The target was a bacterial putative zinc ribbon domain-containing protein.

Target sequence: MKEYKKCQSCAMPLKKTEARGTEKNLSKSAMYCKHCYQEGEFTQKDMSVEEMKQFVKATCIEMGLPKFLAGMYVKNLHKLERWK

Starting nanobody, numbered sequentially along the chain: QVQLQESGGGLVQPGGSLRLSCAASGFTIDDYLMYWVRQAPGEGREWVSVINWDGDIIYYADSVKGRFTIARDNVKNTLYLLMDSLKSDDTAVYYCAAFVLQLFDGSAQQHWGQGTQVTVSS

In silico complex, binder last:
């Protein structure tokens, strides 16, 4: 089973085990962070990739990333496994 | 402890080439967005180039496209900027930076280098 280095929903790093979400059986997800995925389900079930881009971009800006870089950070979010 | 250190700057004639390096210590660059900015005397900062954690190059300034190449080497824990066909307008202090965000706990880390001077003059 492939373990991803970044969340395939929001692109956040997964190096820390505590960042990983959980499958239905509560084991750690190989693909998703716990912000996006808990107990085998996405926390944002009906969200579009464009809505996720806007959310991640806004959060990056709030955390101190300049607006220009926040836009670049989410540019290719649609390539992640959740959104294919 | 945590540091980004640029090197490779200097004086070069127009048309010349330089390779800037940015070595990270105290952390690994694996999950970081890495980028170069530059600042010429009396001017604001200009975004030069941005490379994502997976090696995807996501930005070059129009003024440097075709002349500059950004690259990362996660094994050597180092970011590079390869600069060819240098012009006087490229004269600036070049800074390396790194950014990562964690949504699950709301944390973010950003690191900046000290800068390295590039001077293009005949």

All structures and effects on binding here are a prediction model's estimates, presumably reasonable but not measured.

## Round 1: position 99

The mutation was F to E at position 99 in the binder's CDR3, where the ring had rested against target L65. Computed binding went down sharply. The glutamate only grazed target M63 and L65, and the binder shifted on the target, probably because a charge was poorly suited to this nonpolar patch.

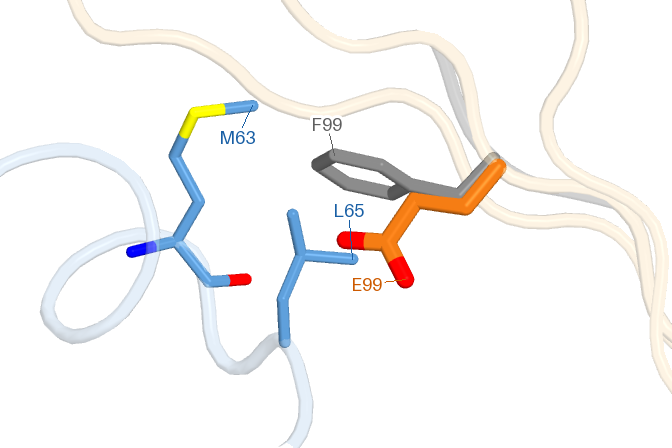
F to E at position 99 beside target M63 and L65, with the old side chain gray, the new one orange and target residues blue. Throughout, dashed lines are the polar contacts of just the one model drawn; the text follows the consensus of the predictions, so the two can differ.

## Round 2: position 99

The same contact with target L65 was tested by F to Y at position 99. The variant ranked lower than the running best. Tyrosine still met L65, so the contacts did not explain the drop, though burying a hydroxyl there may have carried a cost.

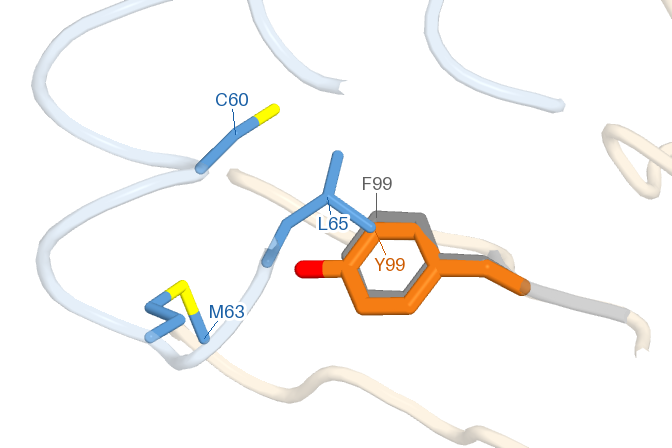
F to Y at position 99, with target C60, M63 and L65.

## Round 3: position 104

In CDR3, F to I at position 104 replaced a ring lying against target E18, A19 and K34. The modelled interface deteriorated. Isoleucine kept E18 and A19 but lost K34, suggesting that a ring's reach mattered. New CDR2 contacts, including a salt bridge to target K79, did not compensate.

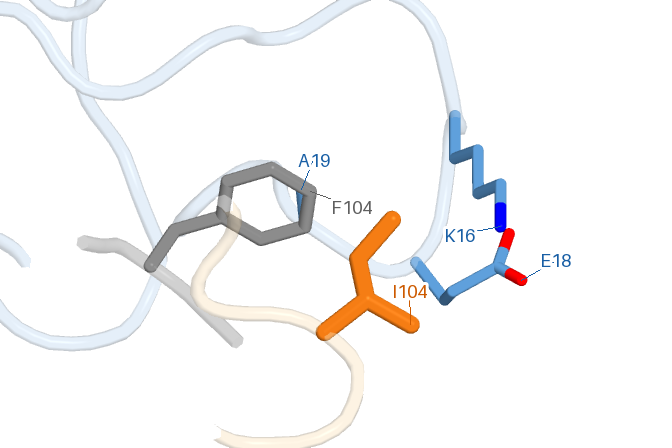
F to I at position 104, with target K16, E18 and A19.

## Round 4: position 102

Q to I at position 102 changed a CDR3 residue that had only skimmed target M12, P13 and A19. By the model, this design was far less likely to bind. Isoleucine met target H35 in a shifted pose, while binder D31, Y35 and W53 lost contacts. A branched side chain may have reshaped the loop.

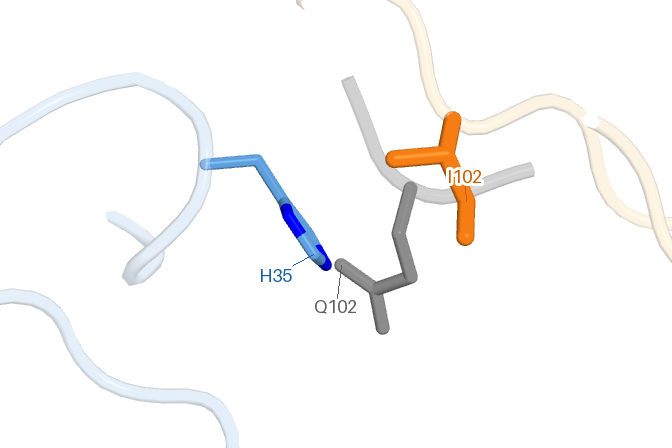
Q to I at position 102, with target H35.

## Round 5: position 99

F to V at position 99 put a small nonpolar residue in place of the ring beside target L65. It ranked far worse. The valine's backbone hydrogen-bonded to target Y73, but the binder moved and the L65 contact disappeared. Nonpolar character alone was apparently insufficient without phenylalanine's size and shape.

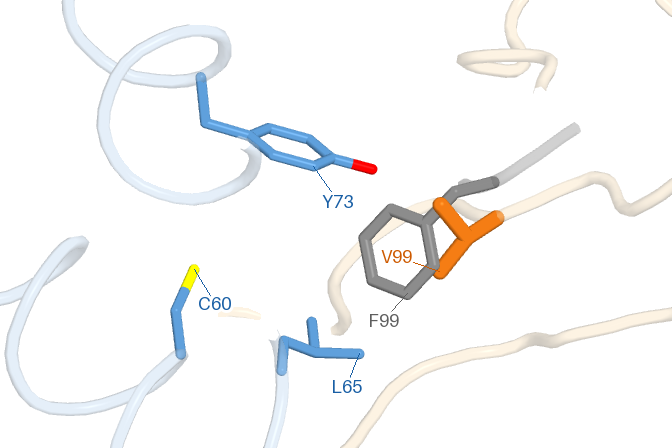
F to V at position 99, with target C60, L65 and Y73.

## Round 6: position 101

L to W at position 101 enlarged a CDR3 side chain nestled among target M12, T59, C60 and M63. Computed binding went down. Tryptophan retained T59 and C60 and reached target C10, V56 and Y73, but gave up both methionines. Leucine probably fitted this hydrophobic site more comfortably.

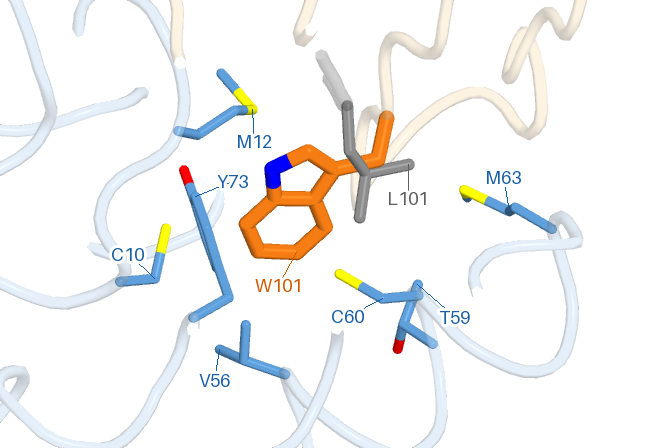
L to W at position 101, with target C10, M12, V56, T59, C60, M63 and Y73.

## Round 7: position 30

D to E at position 30 lengthened a CDR1 residue that had no consistent contact with the target. The design ranked higher and became the running best. Glutamate formed a salt bridge with target K5, plausibly because the extra methylene brought its charge within reach. Binder W53 also gained contact with target L80.

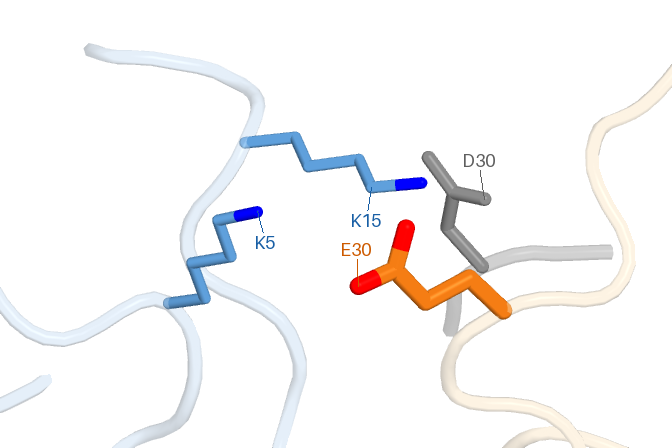
D to E at position 30, with target K5 and K15.

## Round 8: position 52

Next came N to Y at position 52 in CDR2. The asparagine had hydrogen-bonded to the backbone of target M72 and Y73 and leaned against Y73. The modelled interface deteriorated badly. Tyrosine preserved those bonds, but binder D31 lost a salt bridge to target K6, and binder W47 and V50 lost nonpolar contacts. The added bulk may have disturbed the surrounding fit.

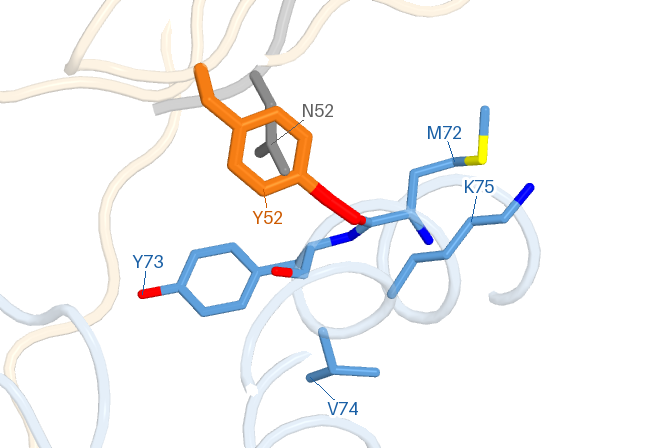
N to Y at position 52, with target M72, Y73, V74 and K75.

## Round 9: position 53

W to A at position 53 removed a CDR2 side chain that touched target K6, A11, Y73 and L80 and hydrogen-bonded to the Y73 backbone. Computed binding was essentially unchanged, and the mutation was not kept. Alanine had no stable contact, and binder N52 lost its bonds to the target backbone. Gains from binder D54 to target K6, and from binder I57 to target K75 and N76, may have offset this.

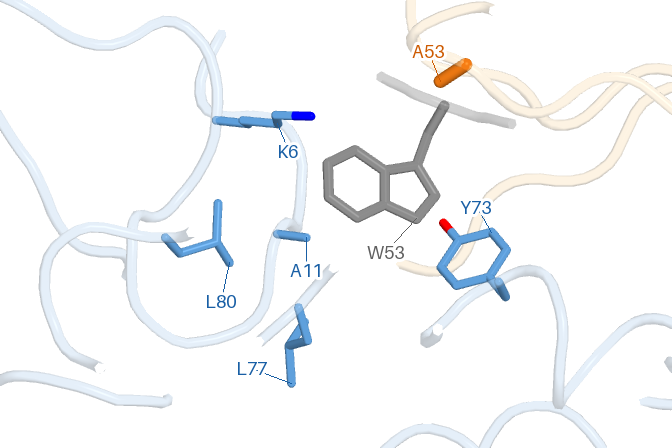
W to A at position 53, with target K6, A11, Y73, L77 and L80.

## Round 10: position 35

Y to W at position 35 altered the CDR1 residue resting on target L69. This design ranked far lower. Tryptophan spread over target L65, P66 and L69, but the pose changed and the binder's framework W47 lost P66 and L69. The larger ring seemed to crowd out its neighbour.

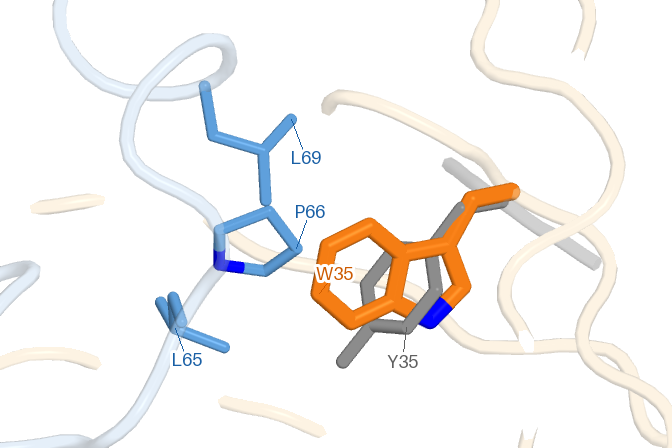
Y to W at position 35, with target L65, P66 and L69.

## Round 11: position 35

Y to F at position 35 removed only the hydroxyl from the residue touching target L69. Computed binding fell steeply. Phenylalanine made no lasting contact, and binder N52 lost its hydrogen bonds to the target backbone. Together with the tryptophan result, this suggested that tyrosine's particular size and polarity helped seat the binder.

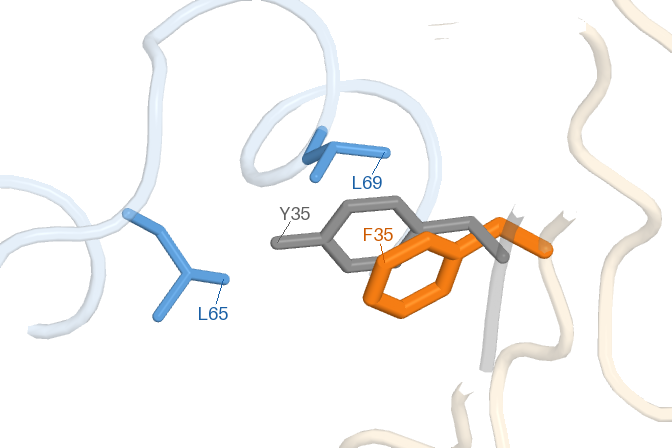
Y to F at position 35, with target L65 and L69.

## Round 12: positions 53, 102 and 104

This round combined W to Y at position 53, Q to L at position 102 and F to Y at position 104. On the target, the tryptophan had touched K6, A11, Y73 and L80, the glutamine P13, and the phenylalanine E18, A19 and K34. The design ranked about level with the running best, which stayed in place. Most contacts survived, although binder Y53 lacked target L80 and binder Y104 exchanged target E18 for M12. The mutations may each have been tolerated, or their effects may have cancelled.

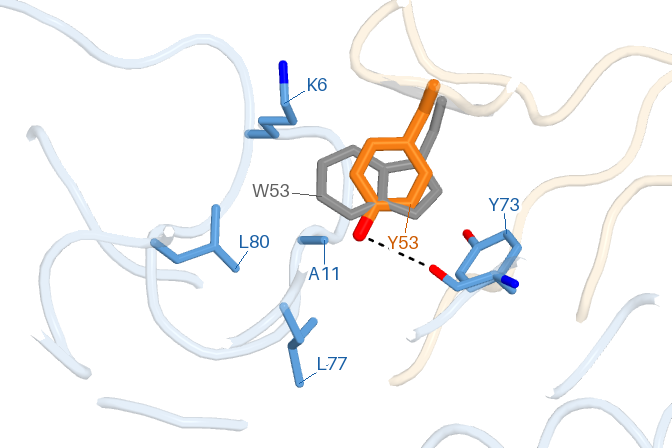
W to Y at position 53, with target K6, A11, Y73, L77 and L80.

## Round 13: position 100

V to W at position 100 replaced a compact CDR3 residue set against target P13. The model judged binding less likely. Tryptophan merely brushed target P13 and Y73, and binder D31, Y35 and V50 lost contacts. It was probably too large to settle where valine had.

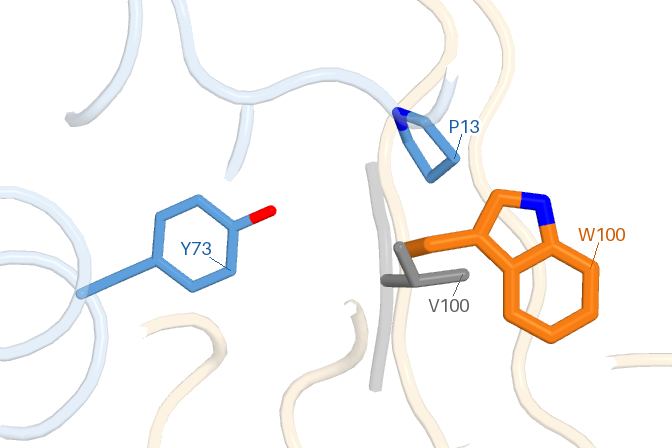
V to W at position 100, with target P13 and Y73.

## Round 14: position 106

G to V at position 106 added a side chain where CDR3 had lightly touched target M63. The variant ranked far worse. The model could not place it on the target reliably, leaving no contacts to interpret. Glycine may have allowed a loop shape that valine could not adopt.

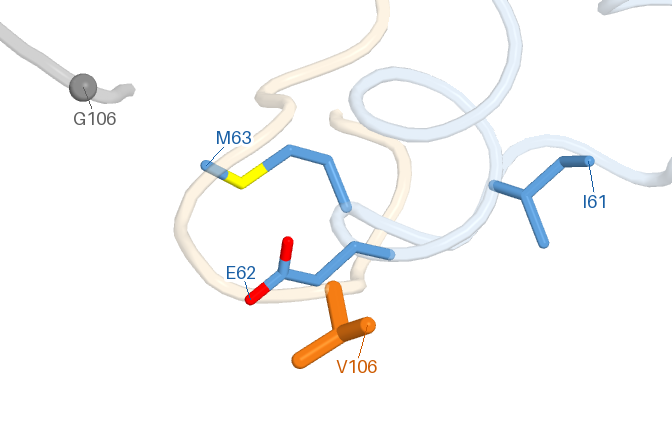
G to V at position 106, overlaid on the earlier pose, with target I61, E62 and M63.

## Round 15: position 57

I to T at position 57 changed a CDR2 residue with no regular partner on the target. Computed binding went up, and T57 joined E30 in the running best. Threonine lay against target M72 and K75 and hydrogen-bonded to N76, so a small polar residue apparently suited this partly polar helical surface. Binder F99 gained target M63, while CDR1 lost links to target K5 and K15, including the E30 salt bridge.

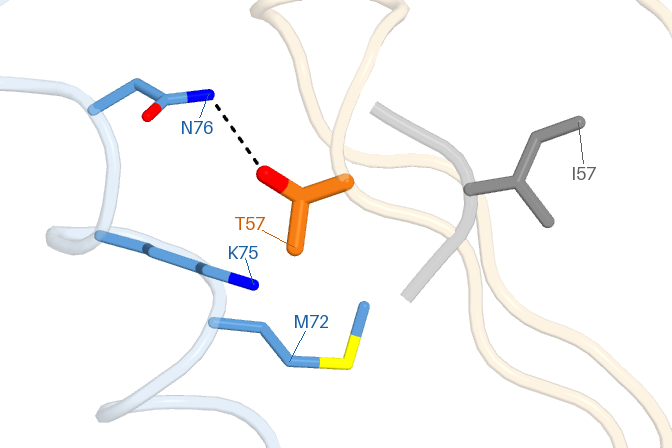
I to T at position 57, with target M72, K75 and N76.

## Round 16: positions 56, 59 and 104

D to E at position 56, Y to S at position 59 and F to Y at position 104 came together. On the target, the aspartate had grazed N76 and K79, the tyrosine had covered F68 and M72, and the phenylalanine had met M12, E18, A19 and K34. The modelled interface improved, and all three were carried forward. Binder E56 formed a salt bridge with target K79, while binder S59 and Y104 kept their predecessors' partners. The bridge was a plausible cause, but no variant isolated it.

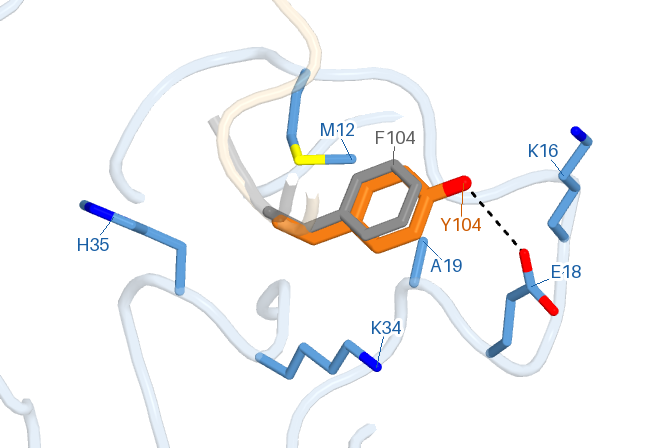
F to Y at position 104, with target M12, E18, A19 and K34 among the residues shown.

## Round 17: positions 57, 99 and 107

The mutations were T to N at position 57, F to D at position 99 and S to R at position 107. On the target, the threonine had engaged M72, K75 and N76, the phenylalanine had sat among C60, M63, L65 and Y73, and the serine had skimmed M63. Binding became much less likely, by the model. Binder N57 lost target M72, binder D99 touched target L65 and L69, and binder R107 stayed peripheral. An acid in the nonpolar patch echoed round 1, though the drop could not be assigned to one mutation.

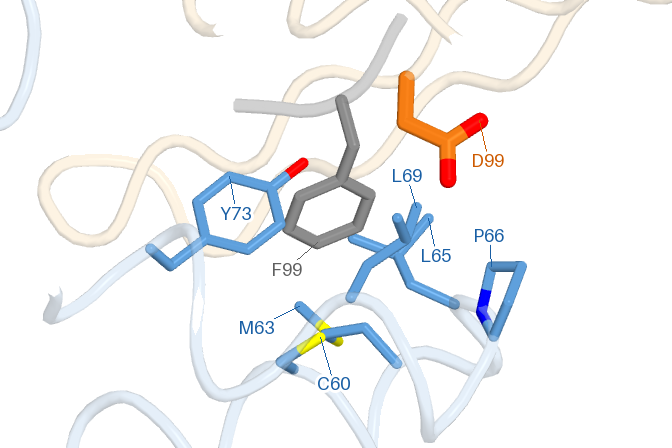
F to D at position 99, with target C60, M63, L65, P66, L69 and Y73.

## Round 18: position 33

L to F at position 33 enlarged a CDR1 residue adjoining target Y73. The design ranked lower. Phenylalanine reached target L65, L69 and M72 as well as Y73, so the contacts offered no clear explanation, although crowding was possible.

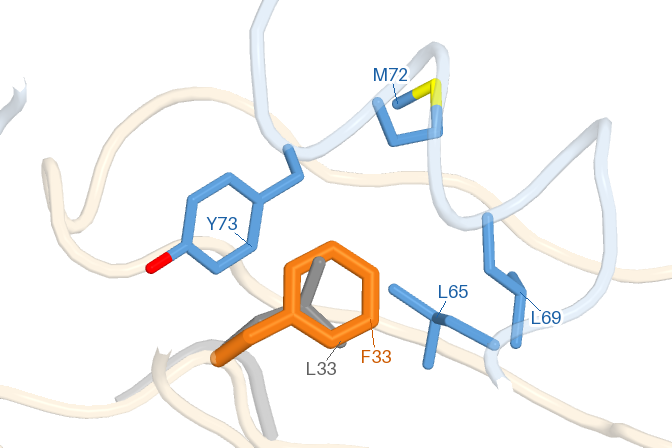
L to F at position 33, with target L65, L69, M72 and Y73.

## The overall best design

The best design came from round 16. It carried D to E at position 30, D to E at position 56, I to T at position 57, Y to S at position 59 and F to Y at position 104. It ranked far higher than the start, and its interface was predicted with confidence.

Final sequence: QVQLQESGGGLVQPGGSLRLSCAASGFTIEDYLMYWVRQAPGEGREWVSVINWDGETISYADSVKGRFTIARDNVKNTLYLLMDSLKSDDTAVYYCAAFVLQLYDGSAQQHWGQGTQVTVSS

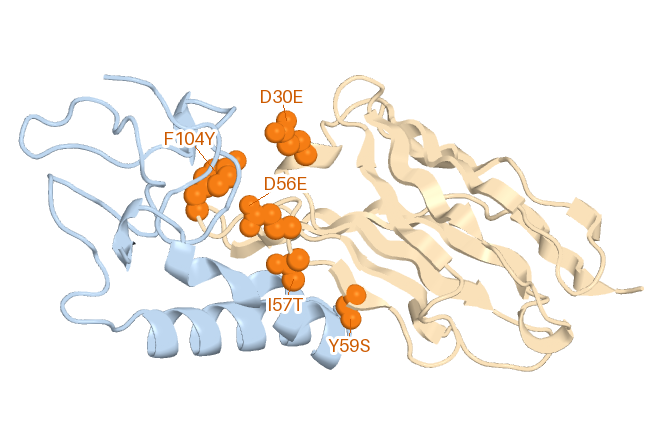
The final complex, with the target pale blue, the binder pale orange and side chains that differ from the start as orange spheres.

## What the predictions favored

The predictions favored a closely fitted hydrophobic CDR3. Phenylalanine at binder position 99, against target C60, M63, L65 and Y73, outranked every replacement tried. Medium or small aliphatic residues lay beside it, with binder V100 on target P13 and binder L101 on target T59 and C60. Binder L103, never varied, met target C10, H35 and F55. Position 104 appeared to need an aromatic ring, either F or Y, reaching target K34. In CDR1, the model preferred L33 against target Y73 and specifically Y35 against target L65 and L69.

In CDR2, the predictions favored polar side chains of suitable length: asparagine at 52 for the backbone of target M72 and Y73, threonine at 57 for target N76, and possibly glutamate at 56 for target K79. Glutamate at CDR1 position 30 also ranked better, although its salt bridge did not persist. Binder positions 53 and 59 looked more permissive, with 59 changed only in combination.

The changes to avoid, by the model, were charge, a hydroxyl or a smaller side chain at binder position 99, larger rings at 33, 35, 52, 100 and 101, and loss of the hydroxyl at 35. Isoleucine at 102 and valine at 106 were also strongly disfavored, so light contact with the target did not make a CDR3 position safe to change.